The starting design is a 91-residue minibinder aimed at a DUF2524 domain-containing protein from Bacillaceae.

Target: MLKHAHELVEFADEQLQLATKQQPAVSDKGYTETQQLLERMSVELDKMIHSANPEQRDALSRAQQQVQDCQNDFILGFDT

Starting design: MSSRVARILRKIKKKIGKDARKLLRRARKGKNEGNKSRKGRFSRIKRIAPKIRVLSTLAEVLEVLEEVDVDEEVVEKLAELIEENIEVLLA

The predicted pose of the binder on its target:
Amino acid sequence: MLKHAHELVEFADEQLQLATKQQPAVSDKGYTETQQLLERMSVELDKMIHSANPEQRDALSRAQQQVQDCQNDFILGFDT
Amino acid sequence: MSSRVARILRKIKKKIGKDARKLLRRARKGKNEGNKSRKGRFSRIKRIAPKIRVLSTLAEVLEVLEEVDVDEEVVEKLAELIEENIEVLLA
Repeated sequence: MLKHAHELVEFADEQLQLATKQQPAVSDKGYTETQQLLERMSVELDKMIHSANPEQRDALSRAQQQVQDCQNDFILGFDT
Repeated sequence: MSSRVARILRKIKKKIGKDARKLLRRARKGKNEGNKSRKGRFSRIKRIAPKIRVLSTLAEVLEVLEEVDVDEEVVEKLAELIEENIEVLLA
């Protein structure tokens, strides 16, 4: 179930990448809201990590790292 | 895992998939290029399109939450946060 949504998101990103090569499509309007969403998710994950058992902690930390990586890419403007 | 948690996660997964199809539909008109090498573009997708990158990240978090069987309150709070902010992201 999450697998199908994840695959669709990946496919959509591939198609948009092809379209945006011709024109920049990133909107500054959504930047702040997106950063706030990612920050709030990182905070909630941190809370869960503090109460998790070892197996849950590893998985939750991996998810938090993905969120933080996304935040960094947003700040750096995808120059990596 | 609580059946209510499962229902909430399923709802959000459907919304993420619906939004991904919407973005795909917006892009289809520009070029009808096939997806010959999907795996080769996996990491590029996460790096290049901010909106798609955020959706991919949300899907990854939801997969972890489903595996970890977290508290219902946390899932509800995250679901509300996602639903409220994902529409702004896609606008």

The binder sits against the target's helices mainly through its own second and third helices. Along helix 2, T57, L58, V61, V64 and L65 meet a largely nonpolar target surface that includes M41, L45, M48, L60 and V67. Helix 3 runs alongside, reaching from target M48 to E33. All structures and effects here are computed, with each outcome resting on how a model rates the predicted interface, and none is measured.

## Trial 1: L65K

L65K is predicted to weaken binding greatly. Binder L65, at the end of helix 2, rests against target M48, and with lysine there the model cannot place the binder reliably. A charged side chain is probably a poor partner for this greasy methionine.

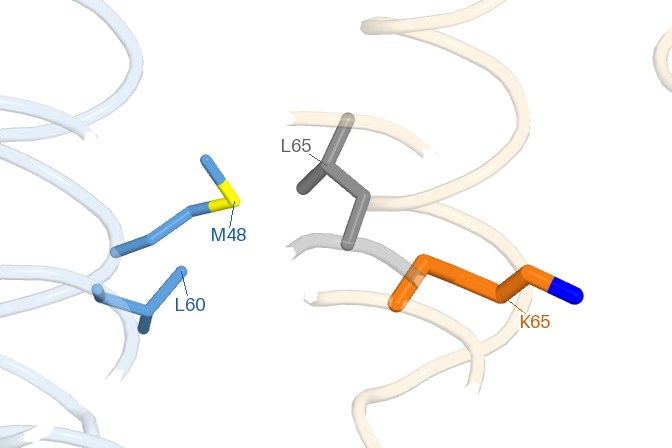
L65K near target M48 and L60, with the old side chain in gray, the new one in orange and target residues in blue. In every panel, a dashed line is a polar contact in that particular model; the text goes by what most predictions agree on, which may be fewer bonds.

## Trial 2: F42W

With F42W, predicted affinity hardly moves. The phenylalanine in helix 2 has no consistent partner, whereas tryptophan reaches target A19 and Q22 and hydrogen bonds to the latter. Binder K13 and I52 lose contacts, which may cancel any gain. The starting design stays.

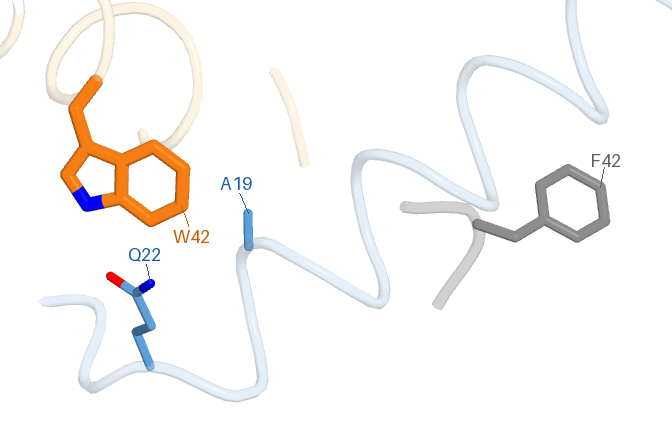
F42W beside target A19 and Q22.

## Trial 3: R38M

R38M is computed to be neutral. Neither arginine nor methionine at this helix 2 position engages the target consistently, so the lost charge seems to matter little.

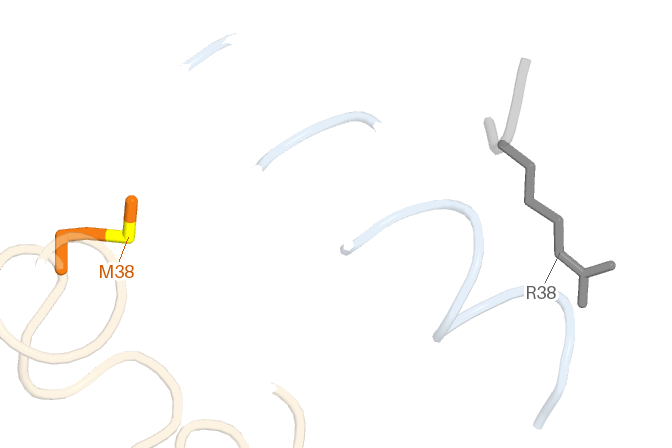
R38M, with no target residue close enough to show.

## Trial 4: R44Q

Predicted binding is also about the same with R44Q. This helix 2 arginine makes no lasting contact with the target, and the shorter, uncharged glutamine finds none either.

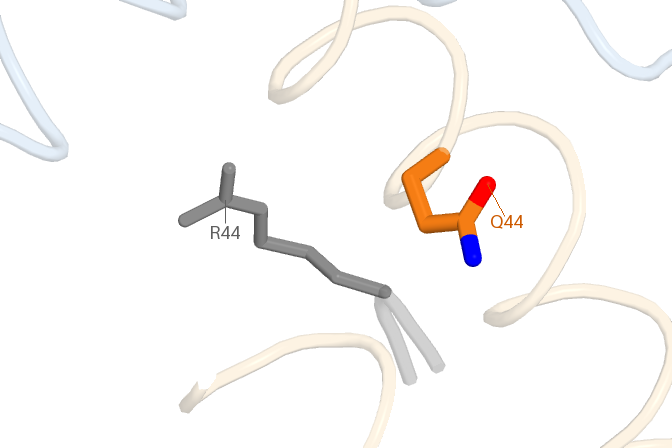
R44Q, with no target residue near enough to be drawn.

## Trial 5: A20L

A20L gives an equally good predicted binder. In helix 1, the alanine only grazes target L8, and leucine only grazes target A5. The extra nonpolar bulk apparently finds nothing to fill.

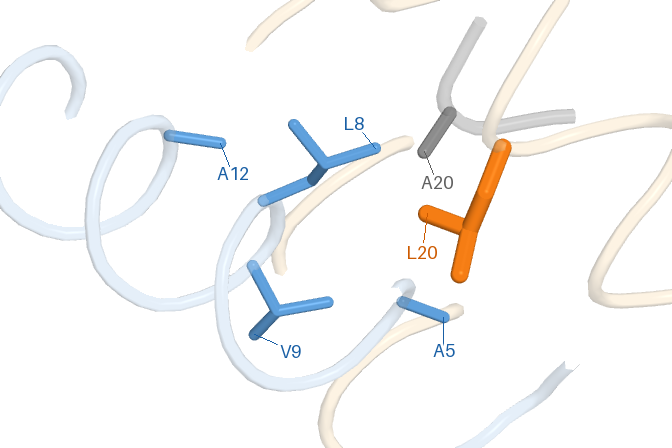
A20L with target A5, L8, V9 and A12.

## Trial 6: T57D/L58I

T57D/L58I is computed to be highly unfavorable. In the middle of helix 2, T57 lies against target V67 and C70, and L58 against target L37 and M41. The variant has no dependable placement. Aspartate brings charge to a nonpolar patch and isoleucine changes the shape of a fitted side chain, so either could be responsible.

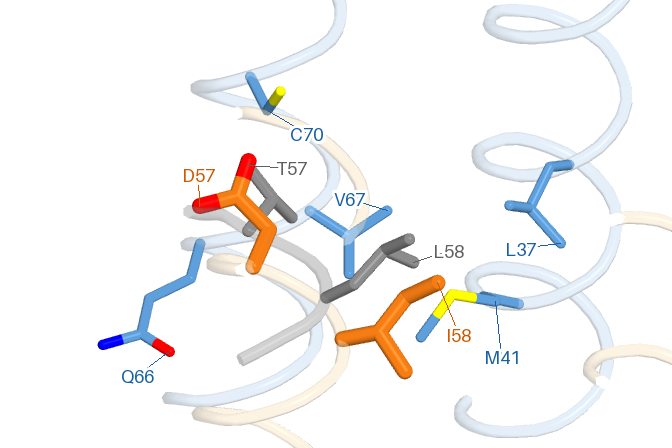
T57D/L58I among target L37, M41, Q66, V67 and C70.

## Trial 7: R21F/V61D

Predicted affinity decreases sharply with R21F/V61D. R21 in helix 1 merely brushes target L8, while V61 in helix 2 nestles against target M41 and L45. Again the model finds no convincing complex. Burying an aspartate is the likelier cause, though the swaps are not tested separately.

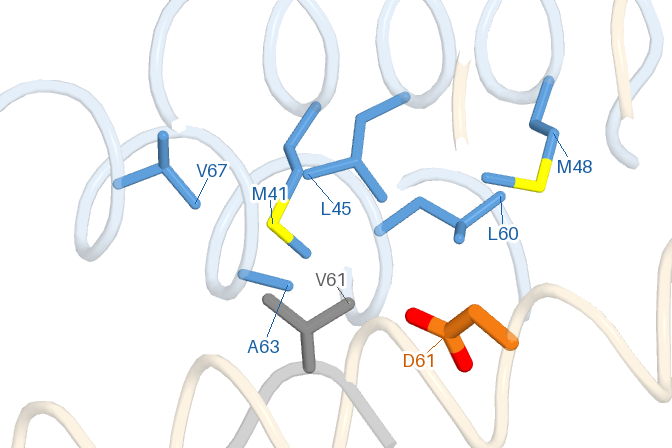
V61D overlaid on the earlier design's pose, with target M41, L45, M48, L60, A63 and V67.

## Trial 8: R41K/I45P

R41K/I45P leaves predicted binding essentially unchanged. Binder position 41 has no regular partner with either basic residue, and position 45 goes from skimming target F11 to skimming target A19. Proline can disrupt a helix, and binder I52, L58 and V70 each lose a contact, yet this part of helix 2 appears tolerant. The starting design remains the best design so far.

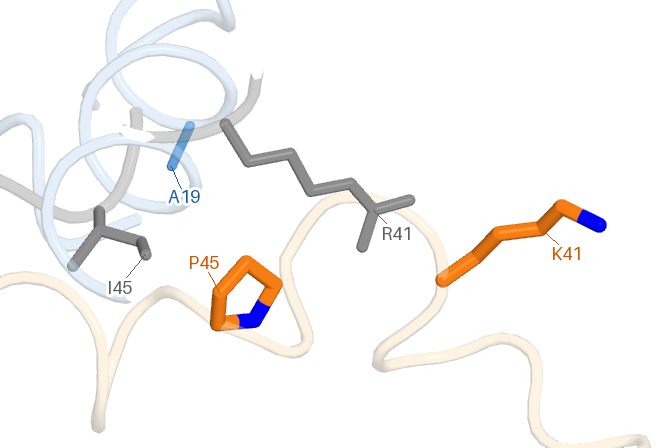
R41K/I45P, with target A19 nearby.

## Trial 9: E60N

E60N is predicted to bind far more tightly. The glutamate in helix 2 has only glancing contact with target H6 and Q66, but asparagine forms a hydrogen bond to Q66. A short, neutral amide plausibly suits this spot beside the nonpolar patch better than a charged group does.

The binder also settles differently: its L23 reaches target F11 and A12, and its K51 reaches target F78, while a few other contacts lapse. The gain may therefore go beyond one hydrogen bond. This becomes the best design so far, and E60N is carried forward.

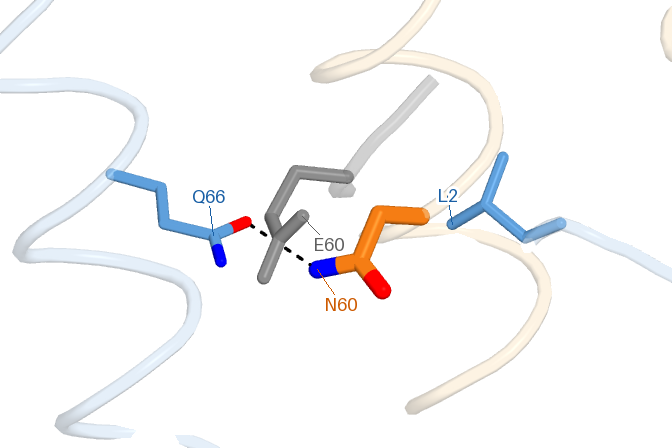
E60N with target Q66 and L2, the old binder overlaid on the new pose.

## Trial 10: R53N/L81T

Adding R53N/L81T makes a much poorer predicted binder. R53 in helix 2 forms salt bridges with target D13 and D73 and leans on target C70 and F74, whereas asparagine only just reaches C70 and D73. In helix 3, L81 meets target L37 and R40, and the smaller threonine keeps only R40. Both swaps give up contacts, and this trial cannot apportion the cost.

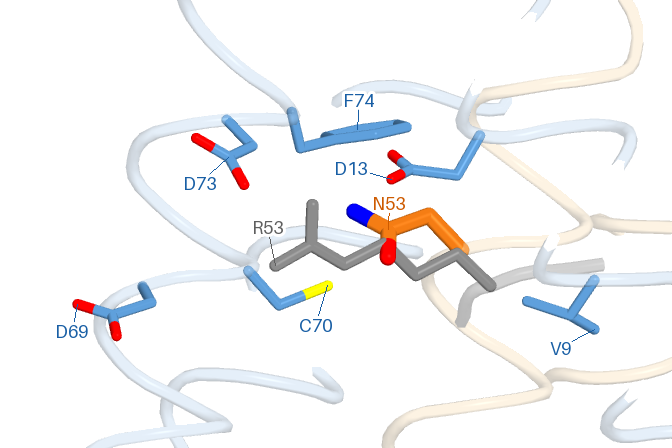
R53N with target residues including D13, C70, D73 and F74.

## Trial 11: K39L/R47F

K39L/R47F is predicted to weaken binding substantially. Both sit in helix 2, where position 39 stays clear of the target. R47 lies against target D79, while phenylalanine makes only faint contact with target S27 and D28. The binder moves, gaining some contacts but losing those of its A20 and L23. Removing two positive charges may hurt against an acidic target, though the contacts do not settle the cause.

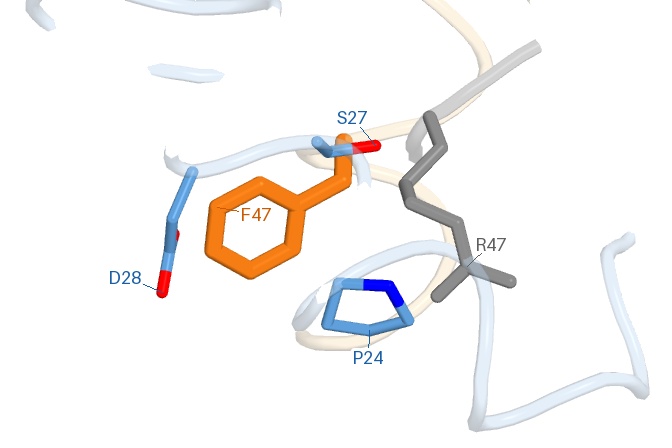
R47F near target P24, S27 and D28.

## Trial 12: P50L/I82M

P50L/I82M has little effect on predicted affinity. At position 50 in helix 2, leucine keeps proline's contact with target L16 and trades target L76 for F74 and F78. At position 82 in helix 3, methionine meets target M41 just as isoleucine does. One set of nonpolar contacts seems to replace another, and the pair is not kept.

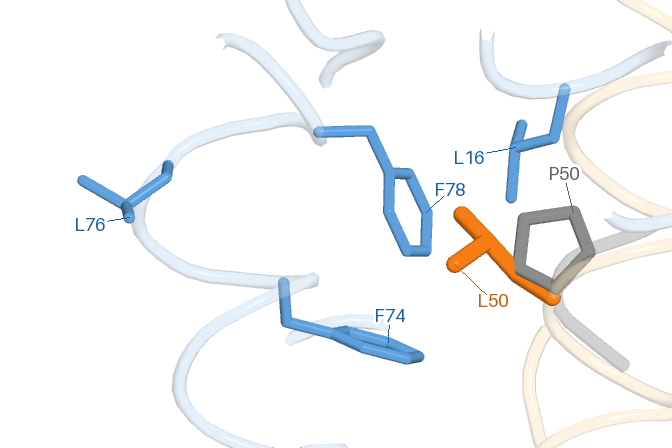
P50L among target L16, F74, L76 and F78.

## Trial 13: P50A

P50A is likewise computed to make no real difference. Alanine loses proline's contact with target L76 and scarcely reaches target L16. Together with the leucine result, this suggests that side-chain size matters little at binder position 50.

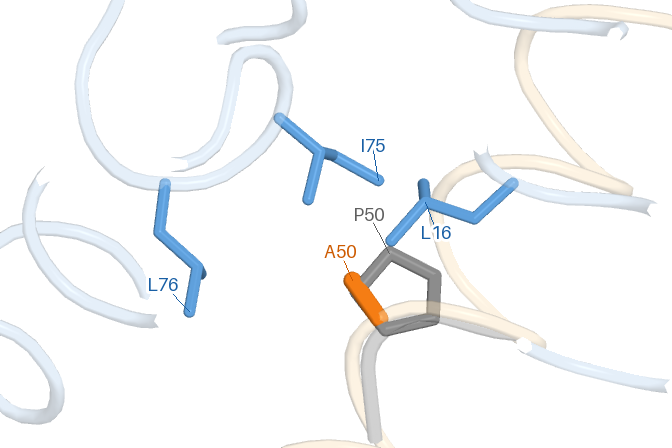
P50A with target L16, I75 and L76.

## Trial 14: V74L/N85L

Predicted affinity increases with V74L/N85L. Both swaps are in helix 3. V74 touches target M48, and the longer leucine also reaches target K47. N85 touches target L37, while leucine spans target T34, L37 and L38.

The binder repositions, bringing its loop residue V70 against target M48 and A52 as its A20 and L23 lose their contacts. Fuller nonpolar coverage by helix 3 is a reasonable explanation, though neither leucine can be credited alone. Both join E60N in the best design so far.

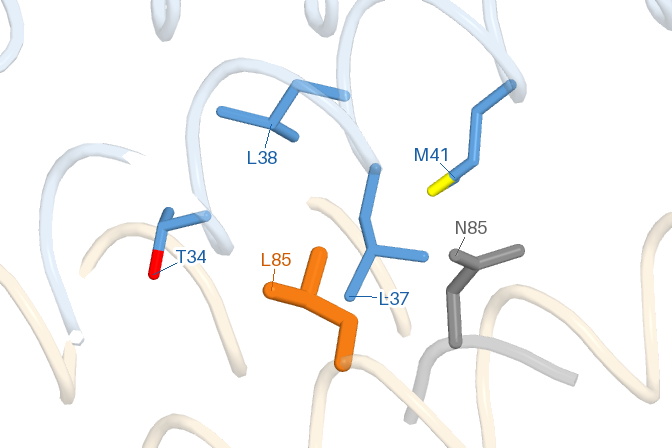
N85L against target T34, L37, L38 and M41.

## Trial 15: R53N/V54T

R53N/V54T is predicted to bind about as well as the best design so far. Binder position 53 loses its salt bridge to target D13, and threonine at 54 keeps target C70 but lets go of F74. New contacts from binder L24, F42 and K46 may compensate. The arginine is thus dispensable here, which casts suspicion on L81T in trial 10, although the two backgrounds differ. Neither swap is kept.

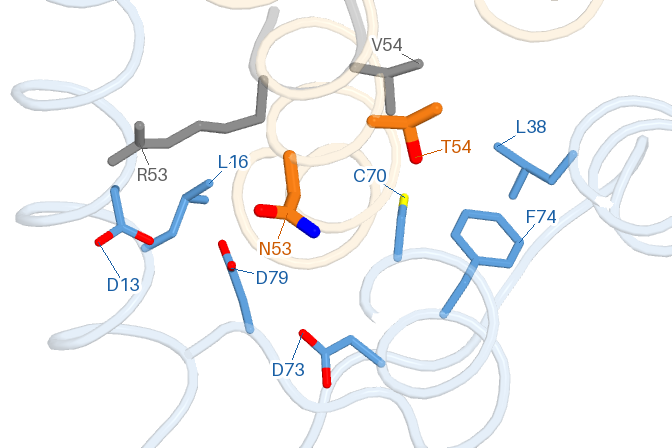
R53N/V54T with target residues including D13, C70, D73 and F74.

## Trial 16: V64T

V64T is computed to be strongly unfavorable. Valine and threonine are similar in shape, and at this helix 2 position both touch target A59, L60 and A63. Those contacts do not explain the drop, but chemistry may: threonine replaces a methyl with a hydroxyl, which is costly to bury among nonpolar side chains. Elsewhere, the salt bridge from binder E84 to target R40 also disappears.

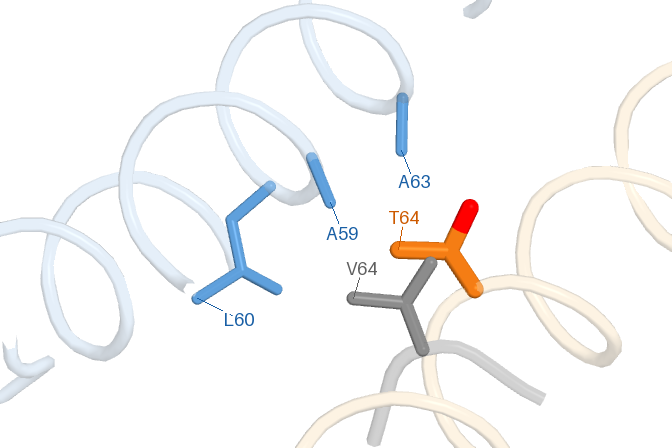
V64T against target A59, L60 and A63.

## The final design

The best design overall carries E60N/V74L/N85L. It is a far better predicted binder than the start, and its interface is modelled with confidence.

Final design: MSSRVARILRKIKKKIGKDARKLLRRARKGKNEGNKSRKGRFSRIKRIAPKIRVLSTLANVLEVLEEVDVDEELVEKLAELIEELIEVLLA

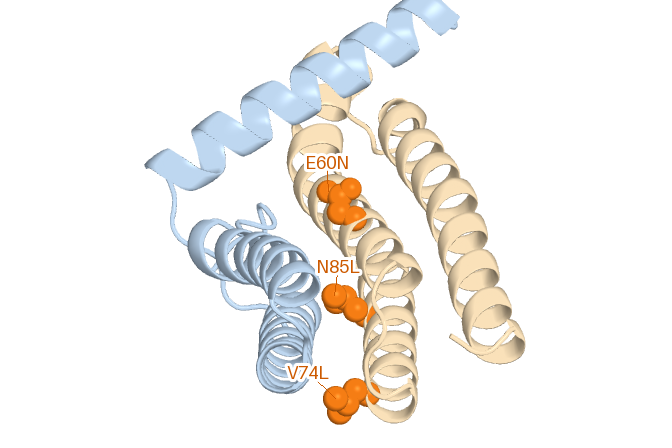
The final complex, with the target in pale blue, the binder in pale orange and the side chains that differ from the start as orange spheres.

## What this target wants

The predictions favor a nonpolar face on binder helix 2: L58 and V61 against target M41, V64 against target A59, L60 and A63, and L65 against target M48. Beside that face, they prefer asparagine to glutamate at binder position 60, where it can hydrogen bond to target Q66. On helix 3, they favor leucines at 74 and 85, taken as a pair, covering target K47 and M48 at one end and T34, L37 and L38 at the other. Between them, binder L78 and L81 both meet target M41.

The main thing to avoid is polarity within the nonpolar face. Lysine at binder position 65 and even threonine at 64 carry large predicted costs. Aspartate at 57 or 61, threonine at 81 and the loss of K39 and R47 also deserve caution, though that evidence comes from paired swaps. The changes tried at binder positions 20, 38, 41, 42, 44, 45 and 50 make little predicted difference.